Client: The target is osmotically inducible protein C from Flavobacteriaceae: MGAFASCILKNVERFSGMMKFSYTKATIEVNATRLENPPRMEHLIYNVTIYTNDKKLNTDLLKKNIEKFGTIYNTVKLSCAISGTVSVKQHV
The starting antibody Fv, numbered sequentially along each chain, is: VH: QVQLVQSGAEVKKPGSSVKVSCKASGYTFTDYDMHWVRQAPGQGLEWIGVIGPKFGLTAYNQKFKGRATITADKSTSTAYMELSSLRSEDTAVYYCAREEIYDEPSNGIMDVWGQGTLVTVSS VL: QIQLTQSPSSLSASVGDRVTITCSASSSVGDLYWYQQKPGKAPKAWIYKASNLESGVPSRFSGSGSGTDYTLTISSLQPEDFATYYCQQDKGSDYTFGGGTKVEIK

Predicted starting complex, target first:
């Protein structure tokens, strides 16, 4: 879970430069469900929050980019379902 | 005007390698992803991989991982795809295609394609 | 990998016919796109995000669907519409194309 979260947040930073948006903070929550027999993850859910006042940020495109180049995302995707969100909160 | 111009057709022997180039013009090269897609004669389209040229990030179709290498040269606005250990089933037209990633109403489609490069692998 | 199955693989139709092409995915996709390809030419971007026409695409084309089942429809087929149509999906680094549907003159 830590490596997954770090991989996602590193890609947020990389794509902030490429997509030309600024942000003050990004957070991620990662949750997983388990199956028994054998023990394995069934579904991994991640929720990224970007703290920014940038009105131009396309969160769907950011999500696509971080998943496209996410090594850990594409490795875990081979063995469990992944769903996620990328949301914006305005910085007050 | 946006263009992708690919290198010329190649004839290769089994076991060799080929490197196809794709020179971009008319846009900021590092702002768009570049895909490689192939089409065997009479067959459909097959995705090989993608490069984000700004940071050199790549992703590959697992079928080609270990044989395909995608690179980009930012100074010449040129992407490359190298395929090694060629076999006759690698005979195909190889396309580069730009992914639209900054236009608000369109995103994610391969909106501009190169003319294609025929690679023939003959025994 | 997510498999995309297009149906039919080919069809013969007359000018003026209504044509419907389907694209079925083995599991839920990211976004769904359509491309038009004429013989000897590179594919052209046609429909993005299932239902949005690219610039210059005639309004007789439409797309619909969600989840695993998608369609491309031509309401009144024209001579310039005889081509092969491909669907394509993206989810992470899983980019896949359907096998294509060839639309031929009857």
């Amino acid at each position: 879970m830590g490596a997954f979260a770090s991989c996602i947040l590193k890609n947020v930073e990389r794509f902030s430069g490429m997509m030309k948006f600024s942000y003050t903070k990004a957070t991620i929550e990662v949750n997983a469900t388990r199956l028994e027999n054998p023990p394995r993850m069934e579904h991994l859910i991640y929720n990224v929050t970007i703290y920014t006042n940038d009105k131009k940020l396309n969160t769907d495109l950011l999500k696509k980019n971080i998943e496209k180049f996410g090594t850990i995302y594409n490795t875990v995707k081979l063995s469990c379902a992944i769903s996620g969100t990328v949301s914006v909160k305005q910085h007050v | 005007q946006v263009q992708l111009v690919q290198s010329g057709a190649e004839v290769k022997k089994p076991g060799s390698s080929v490197k196809v180039s794709c020179k971009a013009s008319g846009y900021t090269f590092t702002d768009y992803d570049m895909h490689w897609v192939r089409q065997a004669p009479g067959q459909g389209l097959e995705w090989i991989g993608v490069i984000g040229p700004k940071f050199g990030l790549t992703a590959y179709n697992q079928k080609f991982k270990g044989r395909a290498t995608i690179t980009a040269d930012k100074s010449t606005s040129t992407a490359y795809m190298e395929l090694s250990s060629l076999r006759s089933e690698d005979t195909a037209v190889y396309y580069c295609a730009r992914e639209e990633i900054y236009d608000e109403p369109s995103n994610g489609i391969m909106d501009v394609w190169g003319q294609g490069t025929l690679v023939t692998v003959s025994s | 990998q997510i498999q995309l199955t297009q149906s039919p693989s080919s069809l013969s139709a007359s000018v003026g016919d209504r044509v419907t092409i389907t694209c079925s995915a083995s599991s839920s996709v990211g976004d769904l796109y359509w491309y038009q390809q004429k013989p000897g030419k590179a594919p052209k971007a046609w429909i993005y995000k299932a239902s949005n026409l690219e610039s210059g695409v005639p309004s007789r084309f439409s797309g619909s669907g969600s989840g695993t089942d998608y369609t491309l429809t031509i309401s009144s087929l024209q001579p310039e519409d005889f081509a092969t149509y491909y669907c394509q999906q993206d989810k992470g680094s899983d980019y896949t194309f359907g096998g294509g549907t060839k639309v031929e003159i009857k």

Consultant: Every structure and outcome here reflects a computed view of the interface, not a lab result.

Client: What happens to binding if we go with S93V in the light chain (LC)?

Consultant: It is predicted to weaken. LC S93, in CDR-L3, hydrogen-bonds to target N74 through both backbone and side chain. Valine lacks the hydroxyl, which may matter, but the variant cannot be placed reliably.

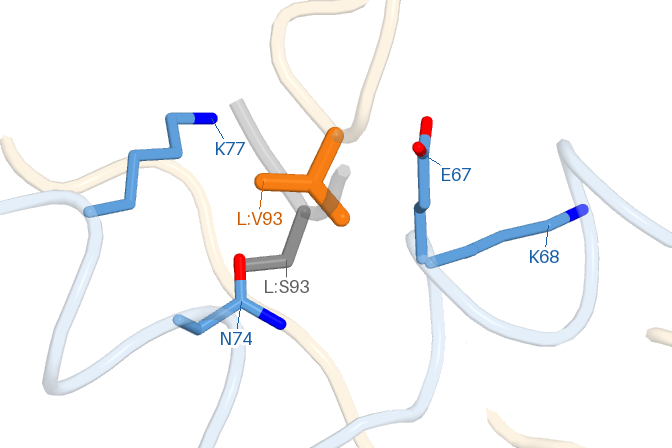
LC S93V near target N74 and K77, with the old side chain gray, the new one orange and target residues blue. Only one of the repeated predictions is pictured each time, with dashes for its possible hydrogen bonds; the discussion ignores those that don't recur across predictions.

Client: Is L57Q/Y102F in the heavy chain (HC) worse at binding than the parent sequence?

Consultant: No, they're predicted to be comparable. In CDR-H2, glutamine keeps leucine's contact with target F69 but loses R14 and F15. In CDR-H3, phenylalanine gives up tyrosine's contacts with target M18 and M19. The contacts don't explain why this costs so little.

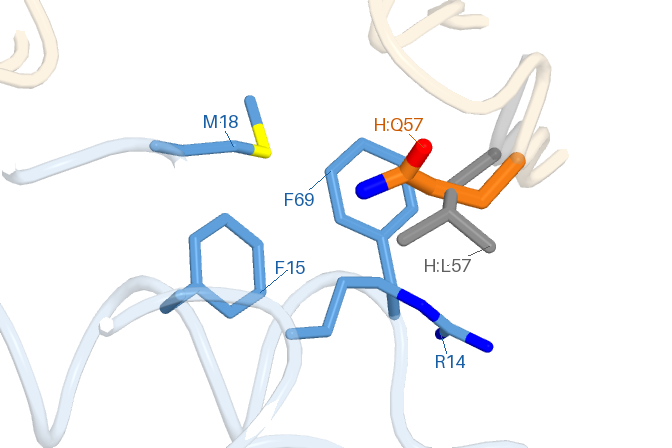
HC L57Q beside target R14, F15 and F69.

Client: What would you expect from HC L57E?

Consultant: Expect roughly unchanged binding. Glutamate loses packing against target F15 but forms a salt bridge with R14, possibly an even trade. The starting design remains the parent sequence.

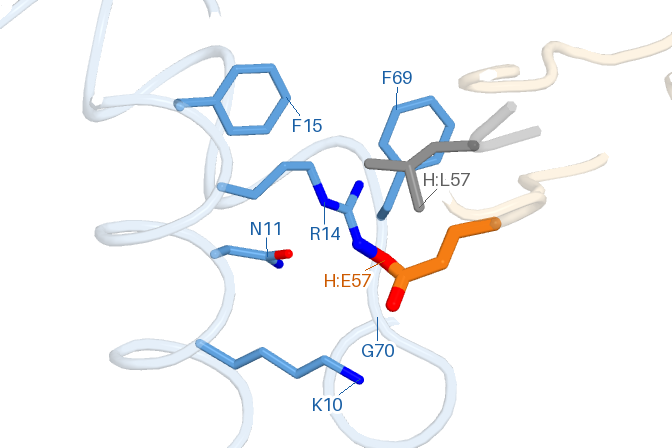
HC L57E with target R14, F15 and F69.

Client: I'm thinking about HC T58V with LC K91E. Worth it?

Consultant: Probably, yes. A gain is predicted, and both carry forward. LC K91 only grazes target Y73 and K77, whereas glutamate hydrogen-bonds to both, despite the target's nearby E67. Removing a positive charge beside K77 plausibly helps. HC 58 just brushes target F69 either way, though this step doesn't separate the substitutions.

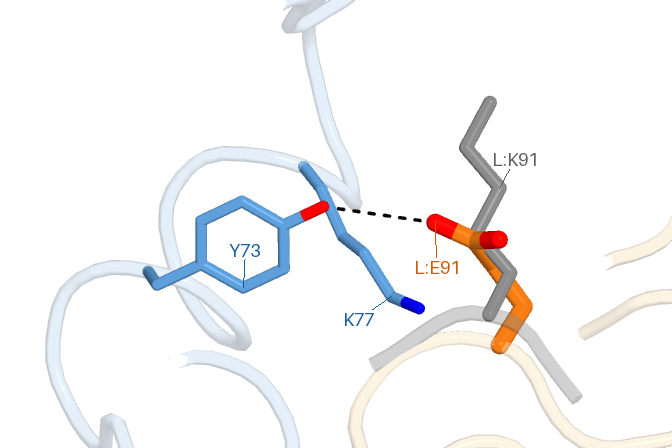
LC K91E beside target Y73 and K77.

Client: What happens if we add HC G108E?

Consultant: Predicted binding improves, so it stays. This CDR-H3 glycine has no lasting contact, while glutamate lies against target L61 and pairs with K64. That apparently outweighs losing the bonds from LC D31 to target K64 and from LC E91 to target Y73.

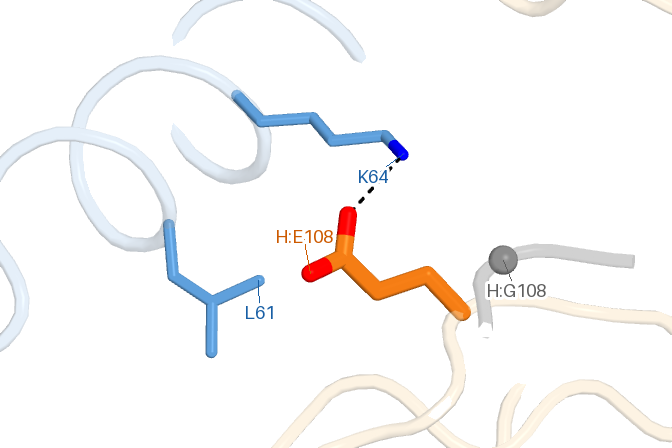
HC G108E with target L61 and K64.

Client: Is HC D33F/F55G/M110L with LC D90Y worse than the parent sequence?

Consultant: No, it's predicted to be better, and all four are kept. In CDR-H1, HC F33 trades a salt bridge to target K68 for broader packing across F15, N65, K68 and F69. HC G55 gives up target R14 and M18, though HC L57 and I101 now reach M18. HC 110 remains off the interface, and LC Y90 rests against target K64 without the former salt bridge. Better coverage of the hydrophobic patch may explain the joint gain.

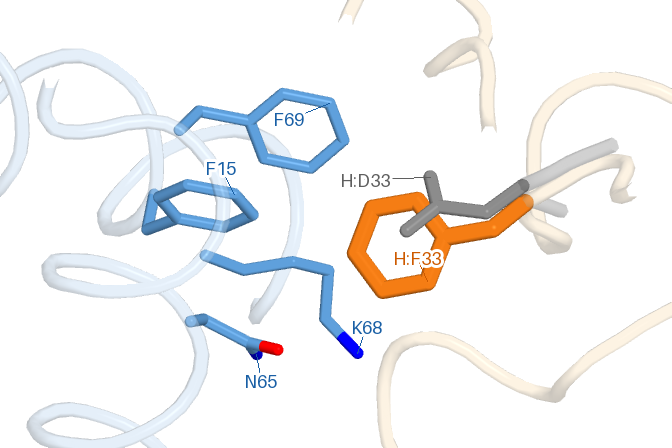
HC D33F among target F15, N65, K68 and F69.

Client: What should I expect if HC V50E is applied?

Consultant: Expect much weaker binding, with no dependable model of the complex. This CDR-H2 valine sits against target K68 and F69, so glutamate probably buries a charge where a compact nonpolar group fits.

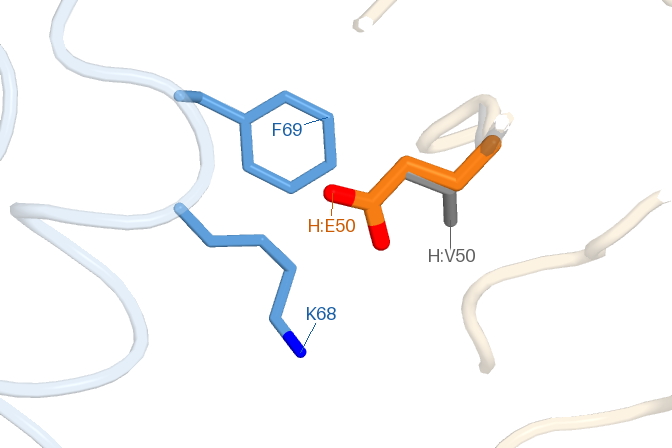
HC V50E laid onto the parent sequence's pose, near target K68 and F69.

Client: Is HC F33D/Y102M worth making?

Consultant: Probably not; binding is predicted to fall sharply. Aspartate regains the salt bridge to target K68 but loses F15 and N65, and HC I101 also loses its hold. Methionine keeps target M19 and adds M18. The missing HC F33 ring is the likelier cause, though it isn't isolated.

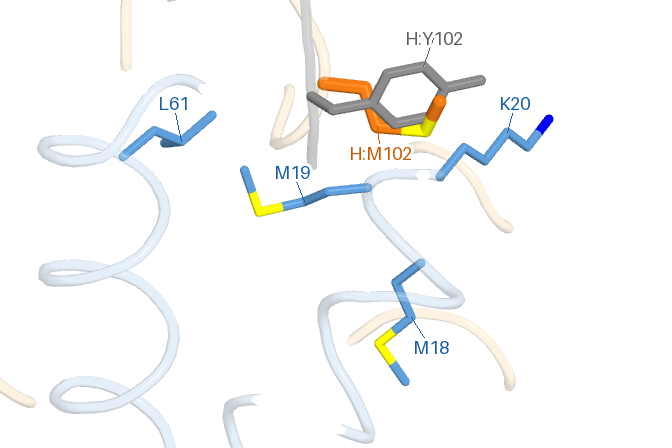
HC Y102M beside target M18 and M19.

Client: What happens with HC I101V/Y102W/E104L plus LC E91Y?

Consultant: Modelled binding gets weaker. Valine preserves isoleucine's contacts, and tryptophan adds target K20. Leucine replaces a hydrogen bond to target N58 with packing, while LC Y91 loses target Y73 and the K77 salt bridge. Those polar losses may outweigh the added packing.

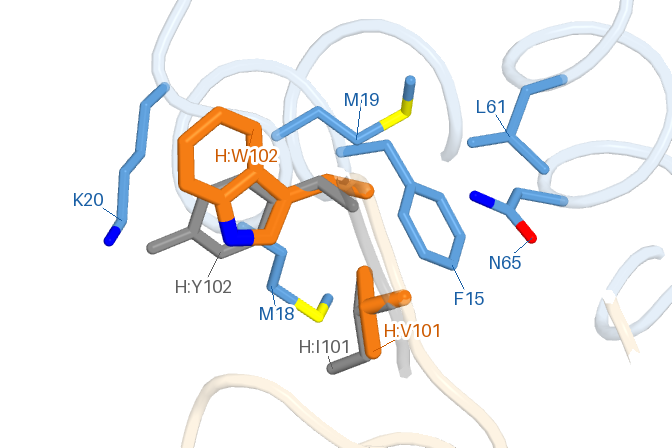
HC I101V/Y102W near target F15, M18, M19 and K20.

Client: Is HC Y102D alone worse than the parent sequence?

Consultant: No, the prediction is better, and it carries forward. Aspartate touches target M19 as tyrosine does, and the HC D103 backbone gains a hydrogen bond to target N58, although LC K49 comes near the like-charged target K64. The loop may settle better, or the acid may suit nearby target K20.

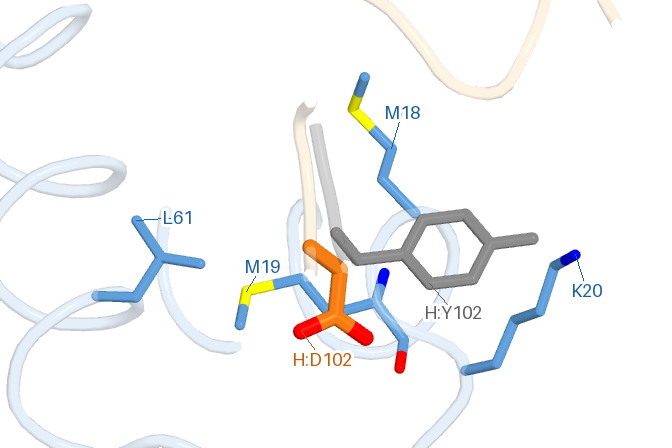
HC Y102D near target M18, M19 and K20.

Client: What would you expect of LC Y90E?

Consultant: Weaker binding, likely. Glutamate exchanges tyrosine's packing against target K64 for a salt bridge with K68, and CDR-H3 loses contacts with target N58. A ring along the lysine's hydrocarbon stem seems more useful here than another charge pair.

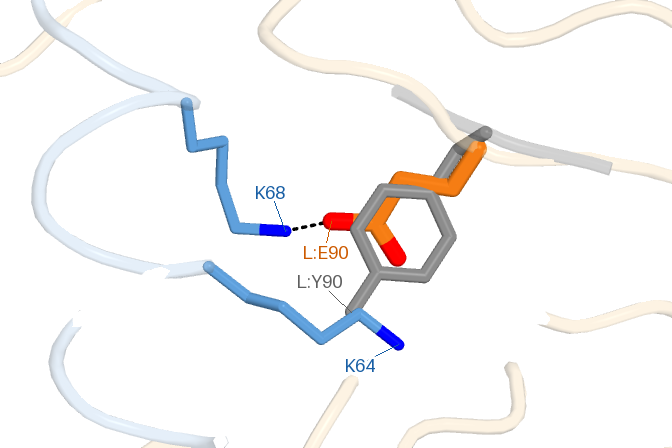
LC Y90E with target K64 and K68.

Client: I'm considering the reversion LC E91K. Worth it?

Consultant: Probably not; binding is predicted to fall. Lysine loses the hydrogen bonds to target Y73 and K77, plus the K77 salt bridge. Since HC V58 stays in place, this step shows that the glutamate itself contributes to the prediction.

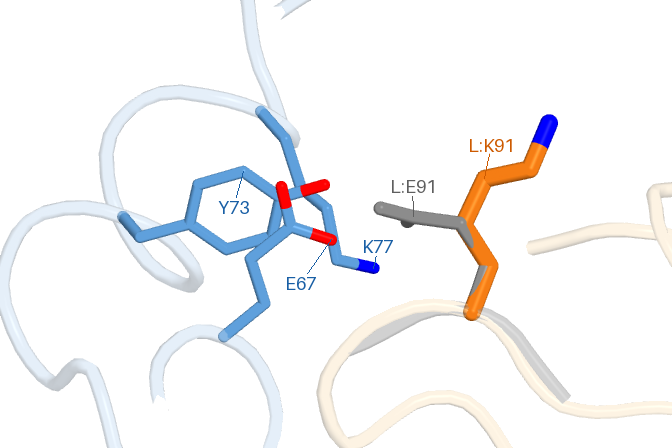
LC E91K near target E67, Y73 and K77.

Client: What happens to binding with LC G92N?

Consultant: It drops steeply in the prediction. Glycine lies lightly against target E67, K68, Y73, N74 and K77. Asparagine adds a backbone hydrogen bond to K77, but CDR-H3 loses its contacts with target N58. Perhaps a side chain here disturbs how the antibody sits.

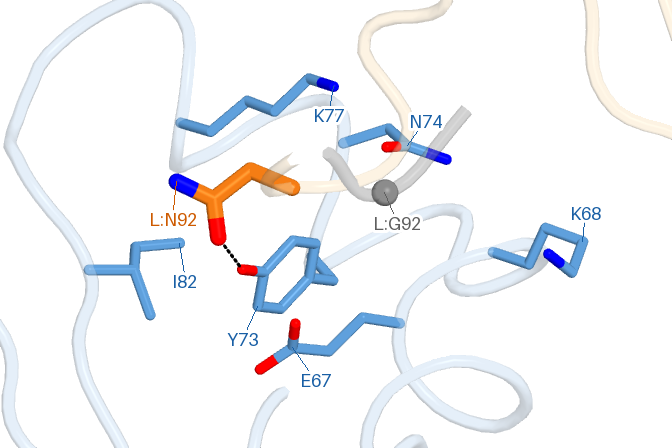
LC G92N among target E67, K68, Y73, N74 and K77.

Client: Does HC D103E bind worse than the parent sequence?

Consultant: No, they're computed to be comparable, and it isn't kept. The backbone hydrogen bond to target N58 disappears, while LC D94 gains a salt bridge to target K77, which may compensate.

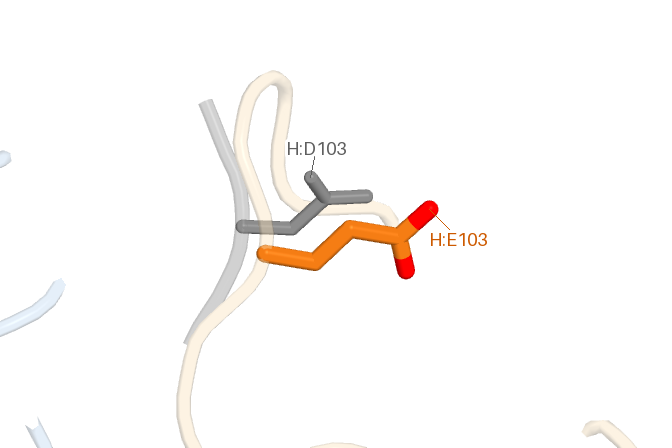
HC D103E, with no target residue close enough to draw.

Client: What would you expect from HC L57W with LC Y90E/E91Q/G92I?

Consultant: Expect far weaker binding. No trustworthy pose emerges, so the new contacts are unknown. The substitutions replace the leucine on the target's hydrophobic patch, the ring against K64, the acid paired with K77 and a seemingly sensitive glycine. None can be blamed individually.

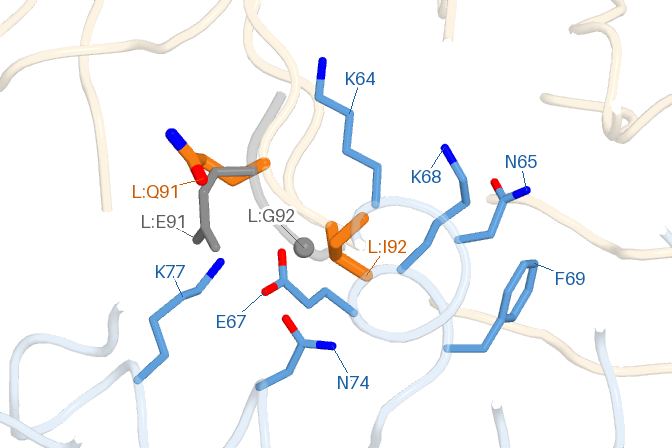
LC E91Q/G92I laid onto the parent sequence's pose, near target E67, K68, N74 and K77.

Client: How about HC E104L with LC E91Q/S93Q/Y95Q? Worthwhile?

Consultant: Probably not; a large loss is predicted. HC L104 loses the hydrogen bond to target N58, and LC Q91 the salt bridge to target K77. LC Q93 touches target N74 without serine's hydrogen bonds, bonding to the K68 backbone instead, and LC Q95 lets go of K68. The combined disruption of polar contacts is the likely cause.

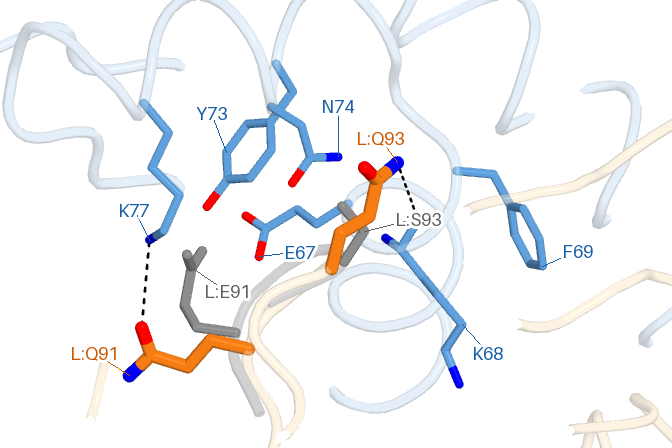
LC E91Q/S93Q near target K68, Y73, N74 and K77.

Client: What happens if we go with HC G52F/V58T/I101D and LC E91Y?

Consultant: Predicted binding gets much weaker, and the pose shifts. HC F52 reaches target M18, L61, N65 and F69, where glycine only skims F69, as HC 58 still does. HC D101 loses target F15, M18 and N65, and LC Y91 loses the salt bridge to target K77. Added bulk and a lost hydrophobic anchor may together displace the antibody.

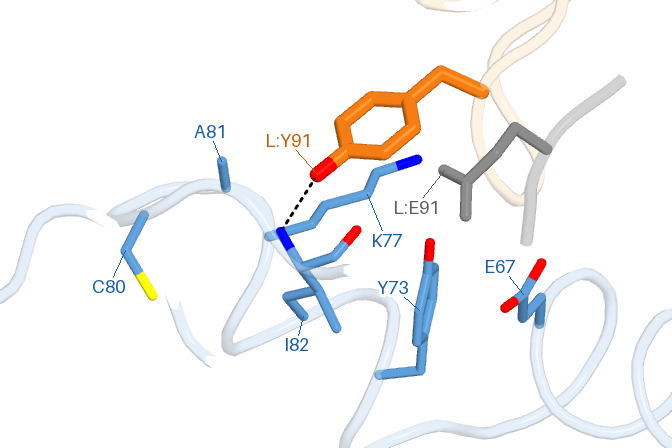
LC E91Y near target Y73, K77 and I82.

Client: Which design comes out best overall?

Consultant: The one with HC D33F/F55G/T58V/Y102D/G108E/M110L and LC D90Y/K91E. Its interface is confidently modelled, and its predicted binding is far better than the starting design's: VH: QVQLVQSGAEVKKPGSSVKVSCKASGYTFTDYFMHWVRQAPGQGLEWIGVIGPKGGLVAYNQKFKGRATITADKSTSTAYMELSSLRSEDTAVYYCAREEIDDEPSNEILDVWGQGTLVTVSS VL: QIQLTQSPSSLSASVGDRVTITCSASSSVGDLYWYQQKPGKAPKAWIYKASNLESGVPSRFSGSGSGTDYTLTISSLQPEDFATYYCQQYEGSDYTFGGGTKVEIK

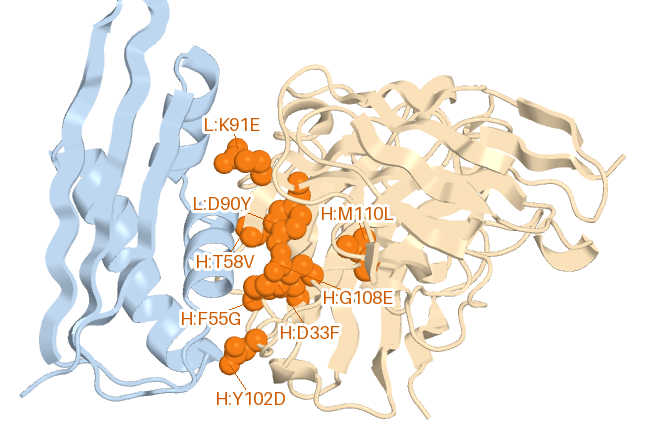
The final complex, with the target pale blue, the binder pale orange and side chains that differ from the start as orange spheres.

Client: So what does this target want from a binder?

Consultant: The predictions favor nonpolar cover over target F15, M18 and F69: an aromatic at HC 33, valine at HC 50 and isoleucine at HC 101. Around that patch, they favor acids facing the target's lysines, with HC D31 at K20, HC E99 at K68, HC E108 and LC D31 at K64, and LC E91 at K77. They also prefer LC Y90 against target K64, LC S93 bonded to target N74, and aspartate at HC 102. HC 57 tolerated polar replacements in the starting design.

They argue against an acid at HC 50 or in place of LC Y90, a lysine at LC 91, and replacing the glycine at LC 92. A nearby target lysine is not reason enough to add an acid where it would cost existing packing.